User: The target is the putative ribosomal protein YlxQ from Bacillota: MTPNKILSLLGMAQKAGKISGGAFQVEQSVKSKKARLVIISEDMSERSAKQYKDMCSYHKVPLVKYGDMESLGHAIGKEYRAAVAVNDAGFAESLLKLINASDNGGSRING

The starting antibody Fv is: VH: QVQLVQSGAEVKKPGSSVKVSCKAFGGTLDRVGYSWVRQAPGQGLEWMGRINTIIGKTNYAQKFQGRVTLIADKSTNTAYMELSSLRSEDTAVYYCAGWTFINEVIAISIWGQGTMVTVSS VL: DIQMTQSPSSLSASVGDRVTITCRASQGISNHLAWYQQKPEKAPKSLIYAASSLQSGVPSRFSGSGSGTDFTLTISSLQPEDFATYYCQQNYGRTSTFGGGTKVEIK

Computed backbone of the complex, before any changes:
Amino acid sequence: MTPNKILSLLGMAQKAGKISGGAFQVEQSVKSKKARLVIISEDMSERSAKQYKDMCSYHKVPLVKYGDMESLGHAIGKEYRAAVAVNDAGFAESLLKLINASDNGGSRING
Amino acid sequence: QVQLVQSGAEVKKPGSSVKVSCKAFGGTLDRVGYSWVRQAPGQGLEWMGRINTIIGKTNYAQKFQGRVTLIADKSTNTAYMELSSLRSEDTAVYYCAGWTFINEVIAISIWGQGTMVTVSS
Amino acid sequence: DIQMTQSPSSLSASVGDRVTITCRASQGISNHLAWYQQKPEKAPKSLIYAASSLQSGVPSRFSGSGSGTDFTLTISSLQPEDFATYYCQQNYGRTSTFGGGTKVEIK
């Protein structure tokens, strides 16, 4: 299996203690102004995706869709993850750059 | 009101294939995909597989790998389960079920009525 | 595939009894466990997801608990409509598995 640069970088951010994973943790990170980027899975329901979009827009945190629940979860040592917050500016900038350059389905929802 | 309606009962000969349909009515905003579960007469529930219709991914129980194919047609809101190389042990009621992620856990909230498939000589 | 061992396979109880059904997973599945009720010749009905979360419209006498490998469905005061077969299901891995079922019969 060829390593994915985006998922590998996410795994490194997790090992560095810079990831909040799961709905409650992501919400807390965004509201406390720790989050620098939120990534949500592409297989998230439309209703759930809207909730993240509205929250991140209100708090002015960049939001992107990338991967799926299984791949995001595995990247940070979990079985499934719908959403992650990246709490470090350096990791967030690198991930956003890679996701925006990718043609594998990443998209920015707000801005 | 959300509803899953399955195709009618079928009688099949050994070695043939069956394709069961499952049409969704009443909205799909929360649904991520469909699971297929069968129940032989007098027996328990047996998971066959699921399809994630948003990303097109399928997962099959090992027992059915190579014989089952799950398909979804988003334009008609219809899921299909095709089971090939039928044998008498495949006689069962086949259910479709709609699933979603709730707090990162797969949850089934809606079931079809079931389709009886009888495999006999 | 992850194996689910459900016990007992059957039980007899009276209206008003507290009923407890258990499932054990062959490996840790966190809270990725659901419970279903099925009456004869009917489709299953979803009761509980995520080990302890009640599905909409399910009476509060039903509760689920557990995490990891050991899970319990409890009916706090059995009602006449609760005589049915109950199944657990794990949704943790790439594949899913049902327990063998527990038939709850009138005493």
């Amino acid at each position: 299996m060829t390593p994915n640069k985006i998922l590998s970088l996410l795994g490194m951010a997790q090992k560095a203690g810079k990831i909040s994973g799961g709905a409650f943790q992501v919400e807390q990170s965004v509201k406390s102004k720790k989050a620098r980027l939120v990534i949500i899975s592409e297989d998230m329901s439309e209703r759930s995706a809207k909730q993240y979009k509205d929250m991140c827009s209100y708090h002015k945190v960049p939001l992107v869709k990338y991967g799926d629940m299984e791949s995001l979860g595995h990247a940070i040592g979990k079985e499934y993850r719908a959403a992650v917050a990246v709490n470090d500016a350096g990791f967030a900038e690198s991930l956003l750059k890679l996701i925006n350059a990718s043609d594998n389905g990443g998209s920015r929802i707000n801005g | 009101q959300v509803q899953l309606v399955q195709s009618g009962a079928e009688v099949k000969k050994p070695g043939s294939s069956v394709k069961v349909s499952c049409k969704a009515f009443g909205g799909t905003l929360d649904r991520v995909g469909y699971s297929w579960v069968r129940q032989a007469p007098g027996q328990g529930l047996e998971w066959m597989g699921r399809i994630n219709t948003i990303i097109g991914k399928t997962n099959y129980a090992q027992k059915f790998q190579g014989r089952v194919t799950l398909i979804a047609d988003k334009s008609t809101n219809t899921a299909y389960m095709e089971l090939s190389s039928l044998r008498s042990e495949d006689t069962a009621v086949y259910y479709c079920a709609g699933w979603t992620f709730i707090n990162e856990v797969i949850a089934i909230s809606i079931w079809g009525q079931g389709t009886m498939v009888t495999v006999s000589s | 595939d992850i194996q689910m061992t459900q016990s007992p396979s059957s039980l007899s109880a009276s209206v008003g009894d507290r009923v407890t059904i258990t499932c054990r997973a062959s490996q840790g599945i966190s809270n990725h466990l659901a419970w279903y009720q099925q009456k004869p010749e009917k489709a299953p009905k979803s009761l509980i997801y995520a080990a302890s979360s009640l599905q909409s419209g399910v009476p509060s006498r039903f509760s689920g608990s557990g995490s990891g490998t050991d899970f319990t469905l409890t009916i706090s005061s059995l009602q006449p409509e609760d005589f049915a077969t109950y199944y657990c299901q794990q949704n943790y891995g790439r594949t899913s598995t049902f327990g063998g079922g527990t038939k709850v019969e009138i005493k």

Model: All structures and binding effects here are computed predictions, not measurements.

User: I number each chain sequentially, with H: for heavy, L: for light and no prefix for the target. The first round changes H:Leu29 to Asp and H:Phe101 to Leu. The leucine rests against Glu46, the phenylalanine against Met69 and Tyr80. What does this do to binding?

Model: Predicted binding becomes much stronger, and both edits are kept. H:Asp29 only grazes Arg47, while H:Leu101 retains Met69 and Tyr80. H:Val32 and H:Trp99 now reach Met69 and H:Asp30 hydrogen-bonds to Ser45, though H:Glu104 loses Ala82 and its salt bridge to Arg81. Closer packing around the nonpolar Met69 may outweigh those losses.

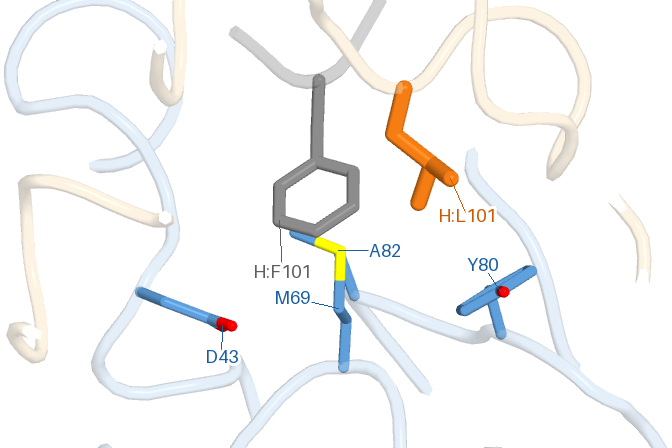
H:Phe101 to Leu, old side chain gray and new orange, with the target's Asp43, Met69, Tyr80 and Ala82 in blue. Here and below, any dashes link polar atoms that lie close in one sampled model; a bond that most other predictions lack is treated as absent in the text.

User: Do H:Arg31 to Ile and L:Gly93 to Ser push affinity up or down? The arginine has no steady target contact, and the glycine's backbone hydrogen-bonds to Tyr80.

Model: Up, by prediction, making this the best design so far. H:Ile31 also lacks a steady partner, and L:Ser93 keeps the backbone bond. H:Asp30 loses Ser45, but H:Asp29 settles against Arg47 and forms backbone-to-backbone hydrogen bonds with Glu46 and Arg47. The benefit may come indirectly, from a better-seated loop.

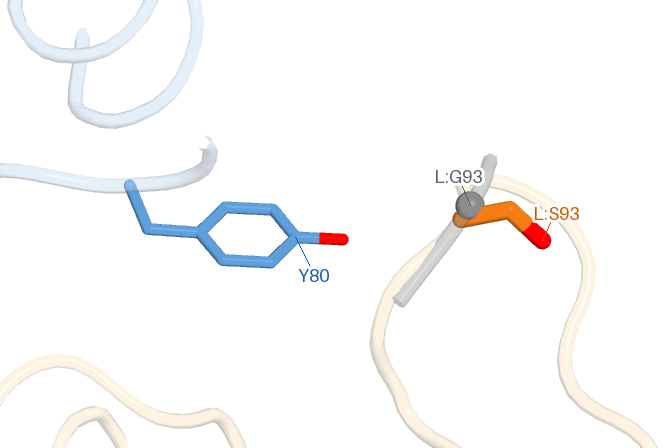
L:Gly93 to Ser, beside Tyr80.

User: Good or bad for binding: L:His32 to Tyr with L:Tyr92 to Thr? The histidine lies against Tyr80. L:Tyr92 touches and hydrogen-bonds to Glu79, and its backbone bonds to Tyr80.

Model: Very bad, in the prediction, so neither is kept. No reliable binding arrangement emerges, leaving no contacts to interpret. Resizing two neighbours of Tyr80 may spoil the fit around it.

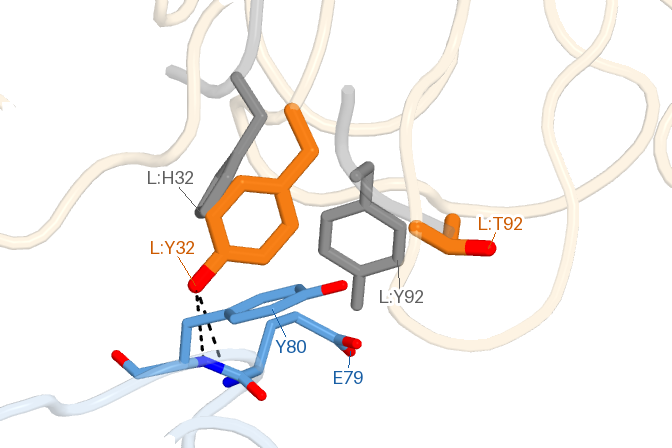
L:His32 to Tyr and L:Tyr92 to Thr, with Glu79 and Tyr80.

User: Take H:Trp99 to Tyr with L:His32 to Tyr, where the old residues touch Met69 and Tyr80 respectively. True or false: binding differs little from the best design so far.

Model: False; predicted binding deteriorates sharply, and the antibody cannot be placed with confidence. L:Tyr32 is common to this round and the previous one, which makes it suspect, though it has a companion edit each time.

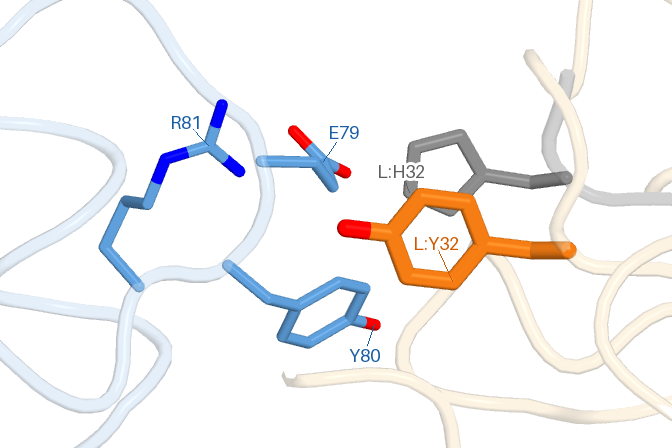
L:His32 to Tyr, near Glu79, Tyr80 and Arg81.

User: H:Asn52 hydrogen-bonds to Asp43, and L:Asn91 just brushes Tyr80. If we change H:Asn52 to Ser and L:Asn91 to Ser, do we lose affinity?

Model: Yes, computed affinity falls steeply, and both edits are dropped. The complex is too uncertain to read, but serine may be too short to reach Asp43 as the amide does.

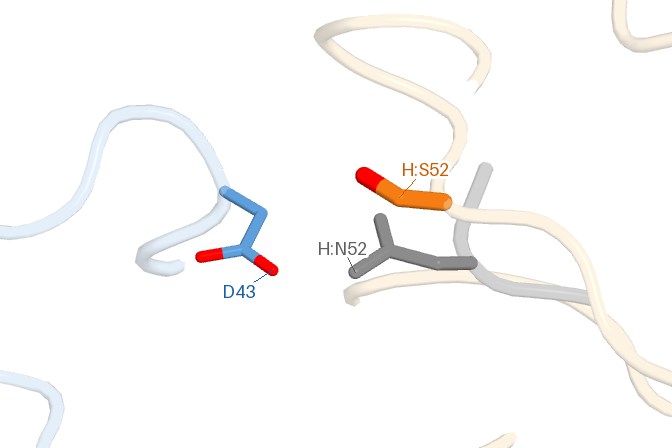
H:Asn52 to Ser, beside Asp43.

User: Suppose we introduce H:Ile54 to Asn and L:Tyr92 to Thr. The isoleucine leans on Asp43, and the tyrosine holds Glu79 and Tyr80. What happens?

Model: Binding is expected to weaken, so the pair is set aside. H:Asn54 still touches Asp43 and adds hydrogen bonds to the backbone of Asp43 and Met44. H:Lys74 pairs with Glu46 and L:His32 reaches Glu79, but L:Thr92 scarcely meets Glu79 or Tyr80. The new polar contacts probably cannot repay the loss of the tyrosine's grip.

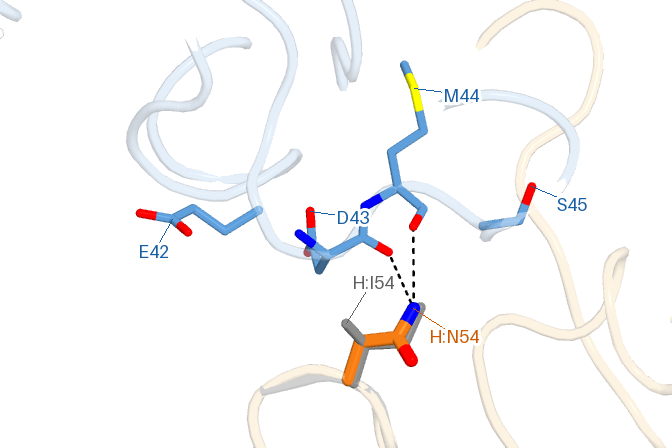
H:Ile54 to Asn, with Glu42, Asp43, Met44 and Ser45.

User: What consequence do H:Leu101 to Phe and L:Tyr92 to Ile have? The leucine sits among Met69, Tyr80 and Ala82, and the tyrosine bonds to Glu79 and Tyr80.

Model: Modelled binding becomes much weaker. H:Phe101 misses Ala82, and H:Val32 and H:Trp99 leave Met69, while H:Glu104 shifts from Gly22 toward Tyr80, Arg81 and Ala82. L:Ile92 keeps the packing and backbone bond but cannot hydrogen-bond to Glu79. Either that missing bond or looser packing around Met69 could be responsible.

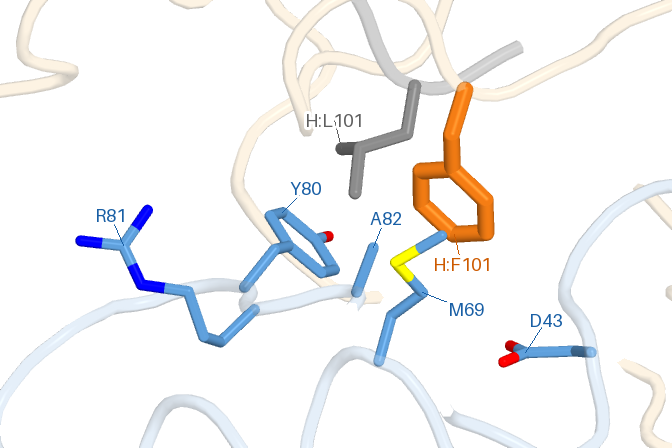
H:Leu101 to Phe, among Asp43, Met69, Tyr80, Arg81 and Ala82.

User: H:Asp30 lies against Arg47 in a salt bridge, and L:Asn91 skims Tyr80. Which way does affinity move with H:Asp30 to Arg and L:Asn91 to Gly?

Model: Far down, by prediction, with no dependable placement of the antibody. An arginine facing Arg47 would plausibly be repelled, and glycine may make the light-chain loop too flexible.

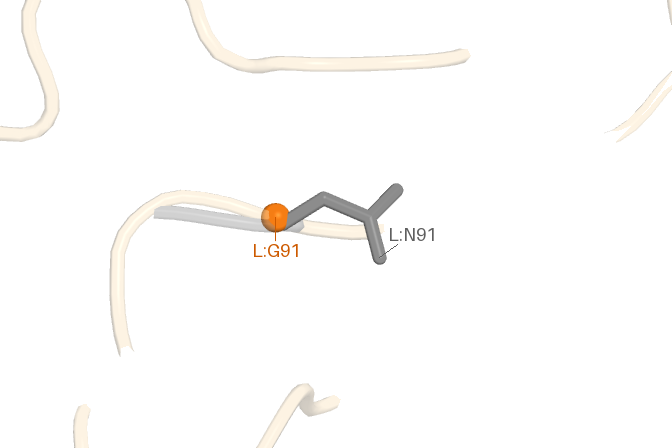
L:Asn91 to Gly, overlaid on the earlier design's pose, with no target residue near enough to draw.

User: Is H:Asn52 to Leu with L:Tyr92 to Thr good or bad? The asparagine bonds to Asp43, the tyrosine to Glu79 and Tyr80.

Model: Very bad for predicted binding, and the bound structure is unresolved. Leucine's side chain cannot donate a hydrogen bond to Asp43, and threonine lacks tyrosine's reach, so separate anchors may fail together.

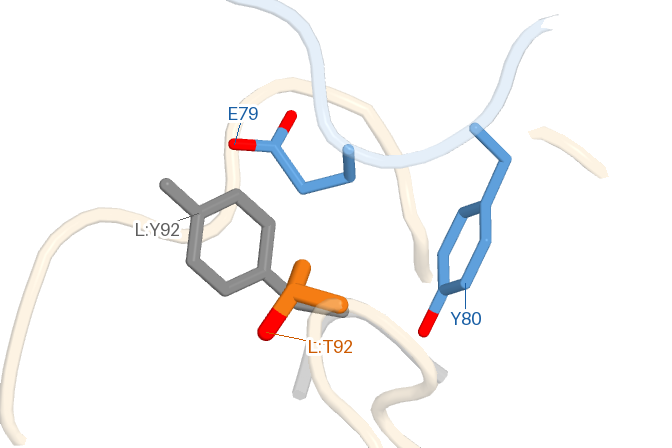
L:Tyr92 to Thr, overlaid on the earlier design's pose, with Glu79 and Tyr80.

User: H:Ile55 touches Glu42, Asp43 and Asp68, and H:Leu101 touches Met69, Tyr80 and Ala82. True or false: H:Ile55 to Leu with H:Leu101 to Thr changes binding very little.

Model: False; computed binding deteriorates greatly. H:Leu55 loses Glu42, and H:Thr101 retains only Met69. H:Glu104 gains Ala82, but H:Val32 and H:Trp99 leave Met69 and H:Ile106 leaves Tyr80. Packing on Met69 thins with both smaller threonine and larger phenylalanine, suggesting that leucine's particular shape matters.

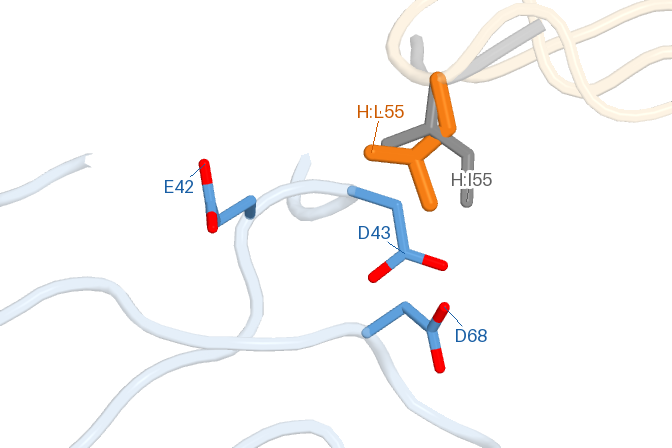
H:Ile55 to Leu, near Glu42, Asp43 and Asp68.

User: Do we lose affinity with H:Ile54 to Asp and H:Ile106 to Glu? These isoleucines rest on Asp43 and Tyr80 respectively.

Model: Yes, predicted affinity falls a long way, and no trustworthy complex emerges. Aspartate probably repels the acidic Asp43, while glutamate would put a charge where a nonpolar side chain meets Tyr80.

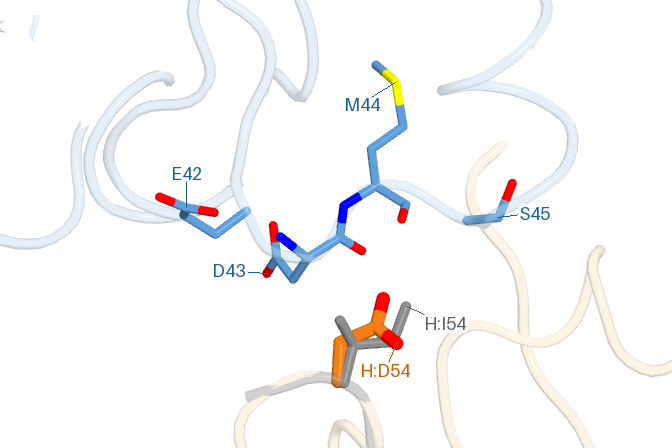
H:Ile54 to Asp, overlaid on the earlier design's pose, with Glu42, Asp43, Met44 and Ser45.

User: Suppose we return H:Asp29 to Leu and H:Leu101 to Phe. The aspartate bonds through its backbone to Glu46 and Arg47, and the leucine contacts Met69, Tyr80 and Ala82. What follows?

Model: Binding is expected to weaken greatly. H:Leu29 holds Glu46 but loses Arg47, and H:Phe101 touches only Met69. H:Val32 and H:Trp99 again leave Met69, and H:Ile55 leaves Glu42. H:Glu104 regains its bonds to Arg81 and Ala82, apparently a poor exchange. This supports the first round without separating its edits.

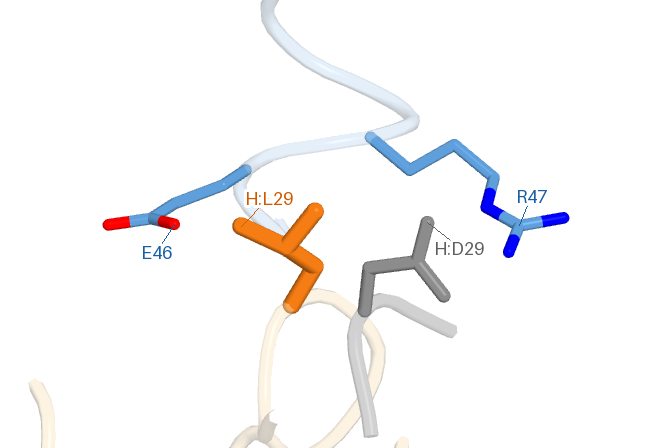
H:Asp29 to Leu, beside Glu46 and Arg47.

User: How do H:Asn52 to Asp and L:Tyr92 to Trp affect binding? The asparagine's partner is Asp43, and the tyrosine's are Glu79 and Tyr80.

Model: Predicted binding becomes much weaker, so the second round's design still stands. H:Asp52 presses a negative charge against Asp43, probably turning attraction into repulsion. L:Trp92 keeps its packing and backbone bond but lacks the hydrogen bond to Glu79, and L:Ser93 loses its bond to Tyr80, so both edits may contribute.

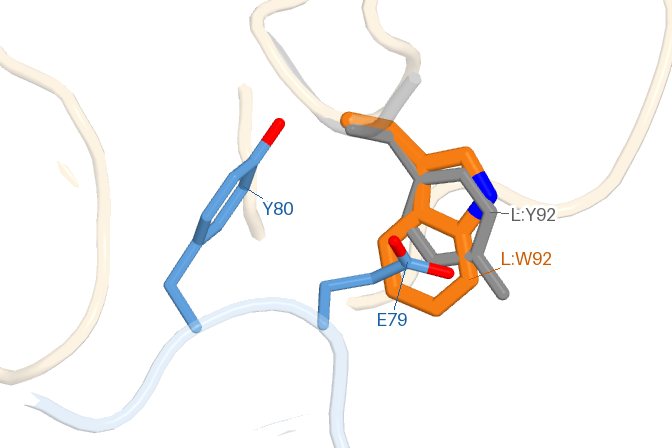
L:Tyr92 to Trp, with Glu79 and Tyr80.

User: Does affinity go up or down with H:Asp30 to Phe and L:Asn91 to Gln? The aspartate forms a salt bridge with Arg47, and the asparagine hardly reaches Tyr80.

Model: Up, in the prediction, and this becomes the best design so far. H:Phe30 lies against Arg47, and L:Gln91 makes a backbone hydrogen bond to Tyr80. An aromatic ring can suit arginine's flat, charged end, and H:Asp29 supplies a salt bridge to Arg47 in this design. Either edit could account for the gain.

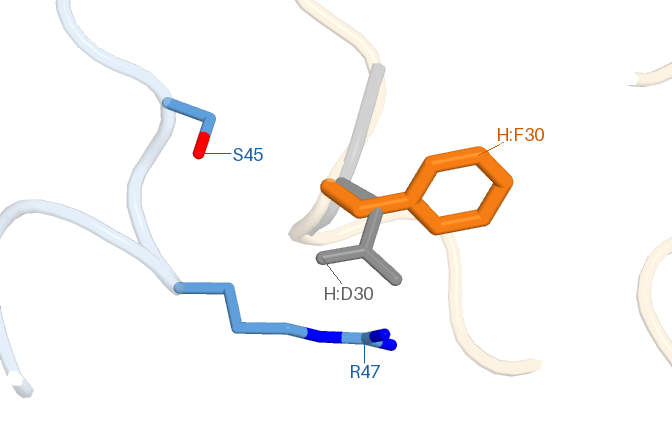
H:Asp30 to Phe, near Ser45 and Arg47.

User: Good or bad: H:Val32 to His with H:Ile55 to Arg? The valine touches Ser45 and Met69, the isoleucine Asp43 and Asp68.

Model: Very bad for modelled binding, with no clear docking arrangement. Arginine looks suited to those acidic residues, but it may not fit, or histidine may crowd the space beside Met69.

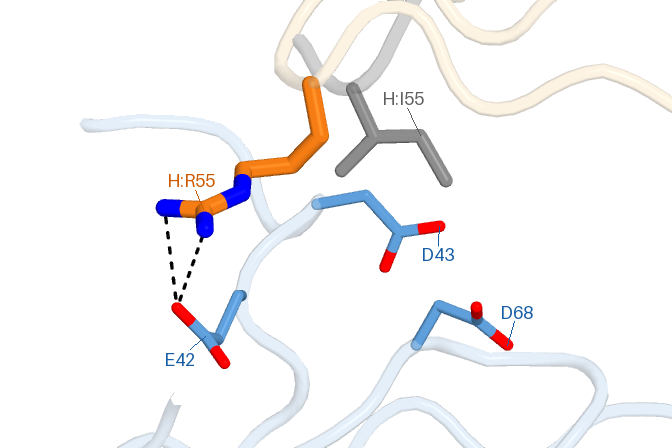
H:Ile55 to Arg, with Glu42, Asp43 and Asp68.

User: H:Glu104 touches Gly22 and Arg81 and bonds to the backbone of Ala23, while the backbone of L:Ser93 bonds to Tyr80. True or false: H:Glu104 to Asp with L:Ser93 to Glu changes little.

Model: True; predicted binding is about the same, and the edits are not adopted. H:Asp104 trades Gly22 and Ala23 for a salt bridge with Arg81, L:Glu93 keeps the backbone bond, and L:His32 gains a hydrogen bond to Glu79. The exchanges seem to balance.

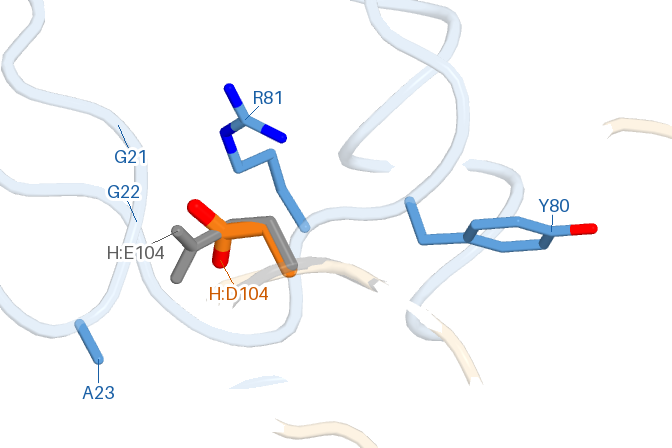
H:Glu104 to Asp, among Gly21, Gly22, Ala23, Tyr80 and Arg81.

User: H:Asp29 has backbone bonds to Glu46 and Arg47 plus its salt bridge, and L:Arg94 pairs with Glu70. If we change H:Asp29 to His and L:Arg94 to Phe, do we lose affinity?

Model: Yes, computed affinity falls sharply. H:His29 keeps the backbone bonds and still touches Arg47, and L:Phe94 rests on Glu70 and His74, but both salt bridges vanish. Packing apparently cannot replace charge pairing at one or both sites.

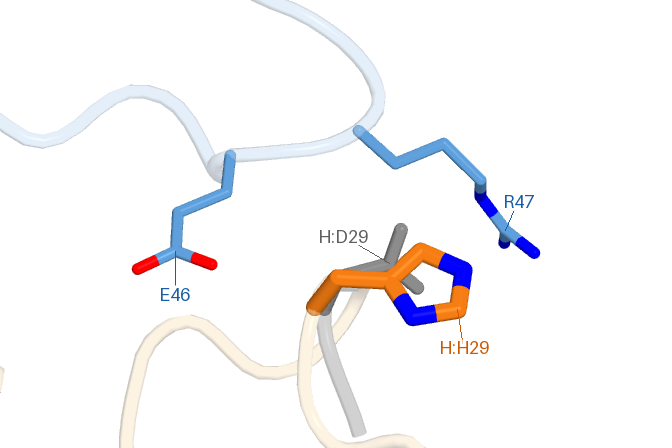
H:Asp29 to His, beside Glu46 and Arg47.

User: Which design is best overall?

Model: The one from round fourteen, predicted to bind far better than the start. It carries H:Leu29 to Asp, H:Asp30 to Phe, H:Arg31 to Ile, H:Phe101 to Leu, L:Asn91 to Gln and L:Gly93 to Ser.

Its sequence is: VH: QVQLVQSGAEVKKPGSSVKVSCKAFGGTDFIVGYSWVRQAPGQGLEWMGRINTIIGKTNYAQKFQGRVTLIADKSTNTAYMELSSLRSEDTAVYYCAGWTLINEVIAISIWGQGTMVTVSS VL: DIQMTQSPSSLSASVGDRVTITCRASQGISNHLAWYQQKPEKAPKSLIYAASSLQSGVPSRFSGSGSGTDFTLTISSLQPEDFATYYCQQQYSRTSTFGGGTKVEIK

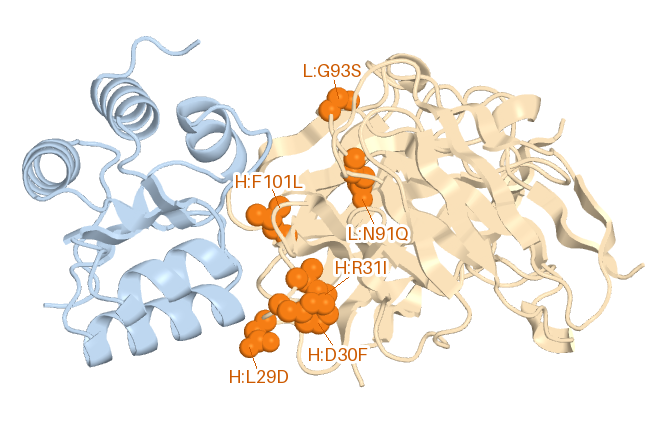
The whole final complex, target pale blue and binder pale orange, with side chains that differ from the start as orange spheres.

User: What does this target want from a binder?

Model: Because the edits come in pairs, preferences at single positions are inferences. The predictions favor snug nonpolar packing around Met69 and Tyr80, from H:Val32, H:Trp99, H:Leu101 and H:Ile106. Tyr80 also takes L:His32 and backbone hydrogen bonds from L:Gln91, L:Tyr92 and L:Ser93, with L:Tyr92 bonding to Glu79 as well.

Around that core, they favor a neutral hydrogen-bond donor, H:Asn52, at Asp43, flanked by H:Ile54 and H:Ile55. Arg47 suits acidic H:Asp29 beside aromatic H:Phe30, and Glu70 suits the positive H:Lys57 and L:Arg94. H:Glu104 and L:Ser93 appear more tolerant.

They disfavor like charges facing Asp43 or Arg47, a bulkier or more polar substitute for H:Leu101, and replacing L:His32 or L:Tyr92. Extra polar contacts at the edge are not predicted to make up for a loosened core.